Engineer: The target is the crossover junction endodeoxyribonuclease RuvC from Chloroflexus aggregans.

Target sequence: MRALGIDPGTATMGWGVVERDGGVLRLVDVGALTTPAGMPQPERLLQLYNGLRAIIERLQPDTAAVEELFFGKNVNTALTVGQARGVALLALAQAGIPVYEYKPTAVKQAVAGYGGADKRQMQEMVRLTLGLATVPRPDDAADALAIAICHAYTAPTLQRFGVS

Starting minibinder: SPESPDDFTREEMEEQLKESLPVFMNFLRSQGIDPEDFLKNASDKEFREVFKRYVEMVKSMVQ

Every structure and outcome here is a prediction, with no binding measurement behind it.

What does E3→Q do in the binder's N-terminal loop?

Analyst: Predicted binding is about the same, so the starting design remains the incumbent. The salt bridge to target R160 becomes a neutral hydrogen bond and contact with target F161 goes, while the backbone hydrogen bond to R160 holds. The charge appears dispensable.

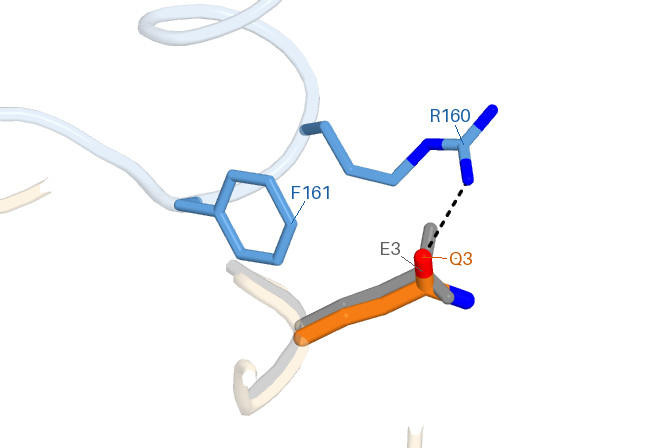
E3→Q beside target R160 and F161, with the old side chain gray, the new one orange and target residues blue. Each close-up shows one of several predicted models, with close polar atoms joined by dashes; the text counts only contacts that most of the models share.

Engineer: What about E19→L in helix 1?

Analyst: It ranks slightly better and becomes the incumbent. Glutamate forms a salt bridge with target R20 and touches target P156. Leucine gives up the charge pairing but lies against both residues and reaches target G22. Nonpolar contact seems to make up for the loss.

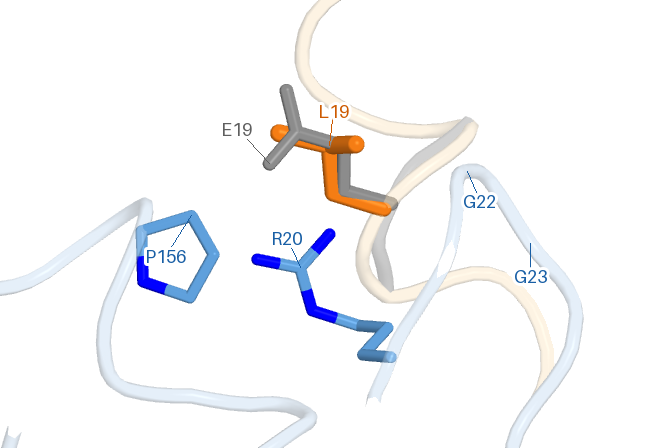
E19→L with target R20, G22, G23 and P156.

Engineer: And Q63→N, at the binder's C-terminus?

Analyst: The modelled interaction gets stronger, and this substitution is kept too. Both amides pair their backbone with target E101. Glutamine only rests against target E68 in the previous incumbent, whereas asparagine hydrogen-bonds to E68 and E101. Being shorter probably puts its amide in a better position.

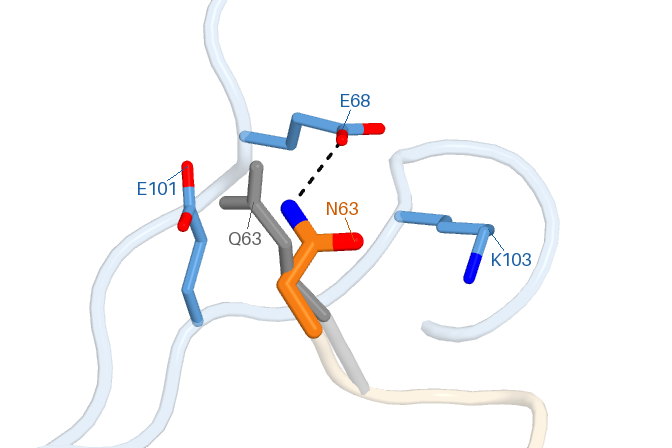
Q63→N with target E68, E101 and K103.

Engineer: How does S20→V in helix 1 fare?

Analyst: It ranks worse, so serine stays. Valine keeps serine's contact with target Y153 and adds target P156, but binder Q16 loses its hydrogen bond to target R160 and its contact with F161. The branched side chain may unsettle its neighbour on the helix.

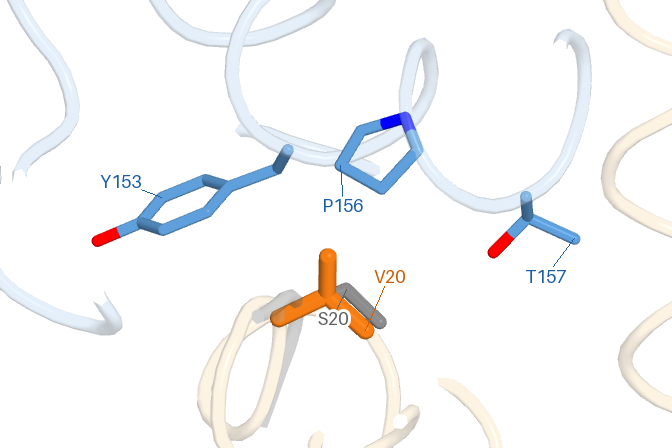
S20→V with target Y153, P156 and T157.

Engineer: What comes of F8→L/Q16→F/K45→E?

Analyst: Predicted binding is stronger, and all three enter the incumbent. In helix 1, Q16 hydrogen-bonds to target R160 and the backbone of P156, and touches F161. Phenylalanine trades those bonds for packing across target P156, T157, R160 and F161, a patch with plenty of nonpolar surface for a ring. In the binder's loop, L8 meets target R160 and F161 just as F8 does, while position 45 in helix 3 has no lasting contact either way. F16 is the likeliest contributor, but this design cannot separate the three.

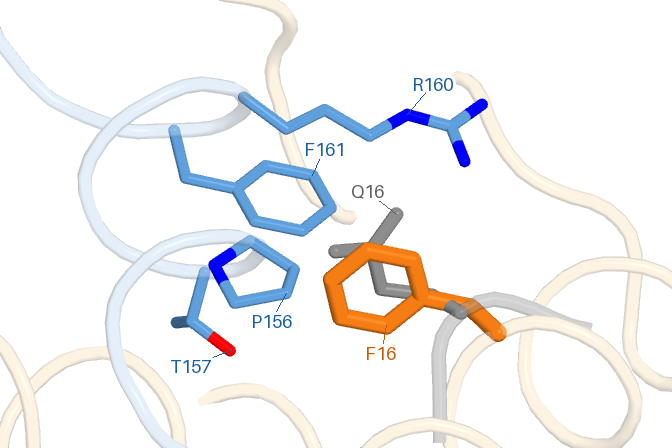
Q16→F with target P156, T157, R160 and F161.

Engineer: And F16→S on its own?

Analyst: The modelled interaction gets far weaker, and F16 is retained. Serine only grazes target R160 and F161 and leaves P156 and T157 altogether. Binder L19 also comes away from target G22 and P156. This isolates position 16 and suggests that the ring fills the patch and supports nearby packing, though the comparison is with serine rather than the original glutamine.

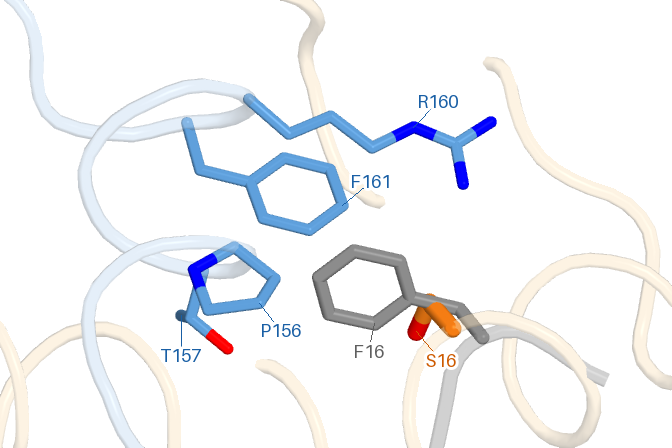
F16→S with target P156, T157, R160 and F161.

Engineer: How does P2→W/E3→D/M61→L compare?

Analyst: It ranks about level, leaving the incumbent in place. In the N-terminal loop, tryptophan gains target R160 but gives up proline's contacts with target V163 and S164, and aspartate preserves the R160 salt bridge. In helix 3, leucine matches methionine, sitting against target Y102 and A106 with a backbone hydrogen bond to K103. The substitutions look tolerated, although opposing effects could cancel.

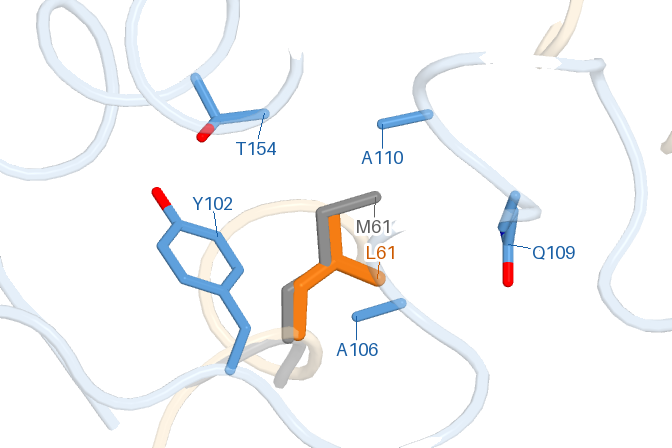
M61→L with target Y102, A106, Q109, A110 and T154.

Engineer: What happens with L8→E/N26→H/N63→L?

Analyst: Predicted binding is weaker, and none is kept. E8 exchanges leucine's packing against target R160 and F161 for a salt bridge to R160. L63 holds the backbone pairing with target E101, but its side chain cannot hydrogen-bond to target E68. H26 in helix 1 adds target A112 to the existing G113 contact. Either the lost packing or the lost hydrogen bond could be responsible, and an effect of histidine cannot be excluded.

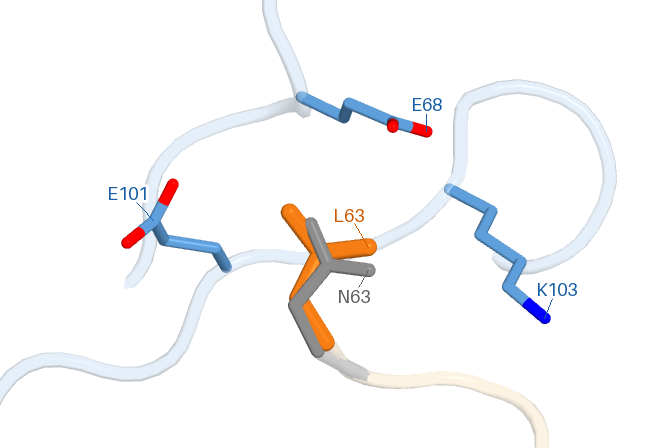
N63→L with target E68, E101 and K103.

Engineer: And E3→Q/S20→V/N26→F?

Analyst: The ranking hardly moves, so the incumbent stands. Q3 again replaces the salt bridge to target R160 with a hydrogen bond, V20 adds target P156, and F26 extends from target G113 onto A110 and A112. Binder Y54 gains a hydrogen bond to target T157, while binder L19 loses target R20 and P156. Since V20 alone ranks worse in an earlier background, something here may offset it, perhaps F26, but that is not isolated.

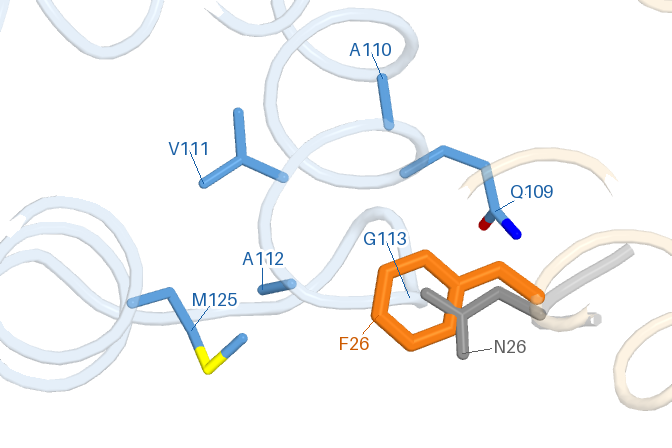
N26→F with target Q109, A110, V111, A112, G113 and M125.

Engineer: What does L8→W/K59→V/V62→M do?

Analyst: It ranks far worse and is set aside. W8 meets the same target residues as leucine. In helix 3, K59 rests on target G162, whereas valine only brushes L158, F161 and G162. M62 in the tail adds target Y100, yet the adjacent binder N63 loses its backbone hydrogen bond to target E101. The longer methionine may push the tail out of register, though any of the three could contribute.

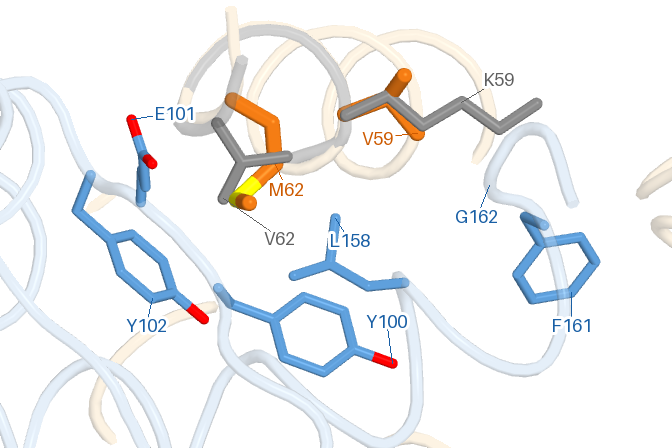
V62→M and K59→V with target Y100, E101, Y102, L158, F161 and G162.

Engineer: What about S20→W?

Analyst: Predicted binding is far weaker, so serine stays. Tryptophan reaches beyond target Y153 to P156 and the target's R20. Binder L19 gains a backbone hydrogen bond to that arginine but stops packing against it and target G22. The bulky ring plausibly crowds its neighbour out of place.

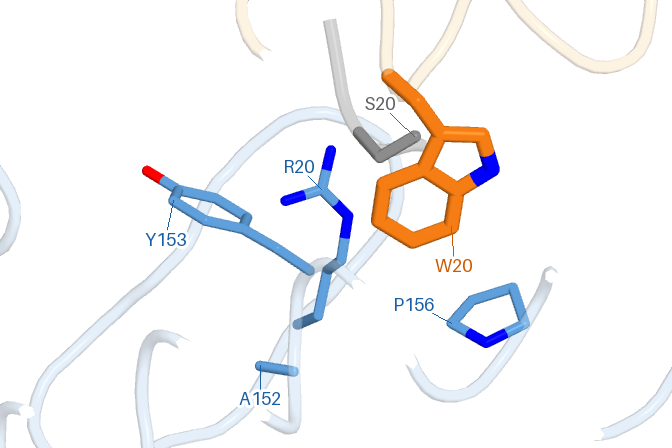
S20→W with target R20, A152, Y153 and P156.

Engineer: How does E3→D do alone?

Analyst: The modelled interaction is essentially unchanged, and E3 remains. Aspartate keeps the salt bridge and backbone hydrogen bond to target R160, along with contact to F161. Taken with the glutamine result, this suggests that modest changes in length or charge matter little here.

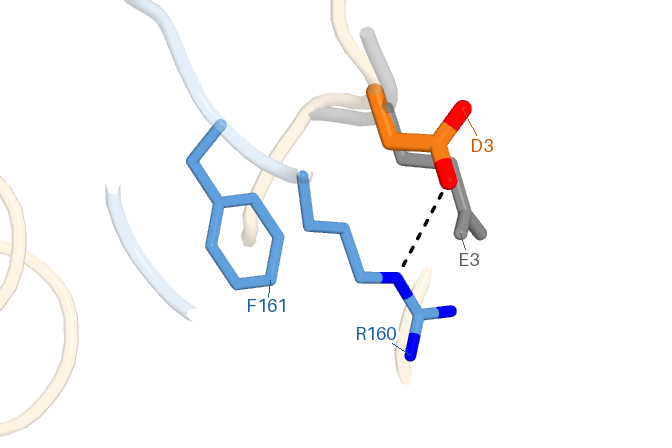
E3→D with target R160 and F161.

Engineer: And S20→I?

Analyst: It ranks about the same and is not adopted. Like valine, isoleucine touches target Y153 and adds P156. Binder L19 loses target R20 and P156, but new hydrogen bonds may compensate: binder N26 reaches the backbone of target A110 and V111, and binder S30 reaches target Q109. Isoleucine is larger than valine, so size alone cannot explain this position.

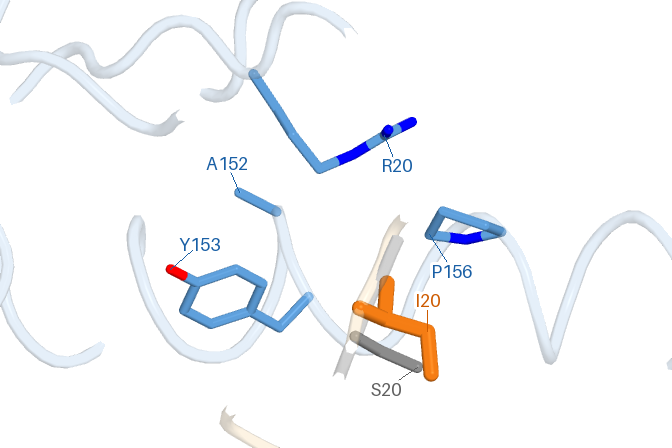
S20→I with target R20, A152, Y153 and P156.

Engineer: What does S20→H give?

Analyst: A far weaker modelled interaction, so the incumbent holds. Histidine hydrogen-bonds to target R20 and the backbone of Y153 and lies against R20 and P156, but serine's packing with Y153 is gone. Binder L19 loses target R20 and P156, as it also does with isoleucine, so that loss is not a sufficient explanation. Histidine and tryptophan both bring a rigid ring up against target R20, which may fit poorly.

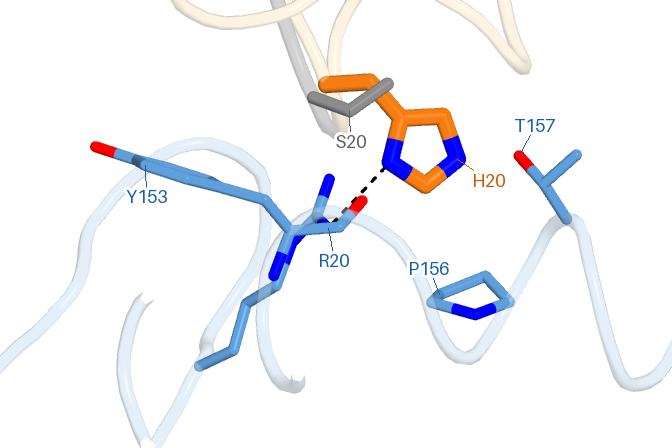
S20→H with target R20, Y153, P156 and T157.

Engineer: Which design is best overall?

Analyst: The one carrying F8→L/Q16→F/E19→L/K45→E/Q63→N. It ranks far better than the start, and its interface is predicted with confidence.

Its sequence is: SPESPDDLTREEMEEFLKLSLPVFMNFLRSQGIDPEDFLKNASDEEFREVFKRYVEMVKSMVN

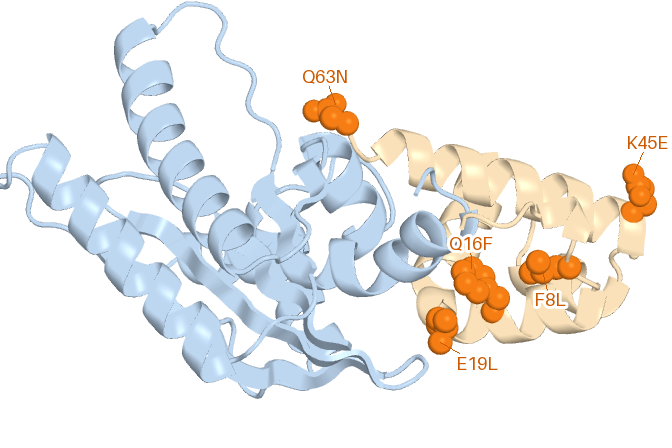
The whole final complex, with the target pale blue, the binder pale orange and side chains that differ from the start as orange spheres.

Engineer: What does this target want from a binder?

Analyst: The predictions favor nonpolar cover over the target's helix from Y153 to F161. The clearest case is a large hydrophobic side chain at binder position 16, where phenylalanine far outranks serine. Leucine at 19 helps slightly, and binder L8, V23, F51, V55 and V58 also line this surface, though none is tested alone.

At the binder's tail, they favor backbone pairing with target E101 and K103, hydrophobic side chains such as M61 and V62, and a short amide at 63 that can hydrogen-bond to target E68. Binder position 3 accepts glutamate, aspartate or glutamine, each keeping the backbone bond to target R160.

At binder position 20, nothing tried outranks serine. Isoleucine is tolerated, valine alone ranks worse, and the rings of tryptophan and histidine are the main things to avoid. Combinations that strip packing from position 8 or break the tail's hydrogen bonds also weaken predicted binding, even when they add contacts elsewhere.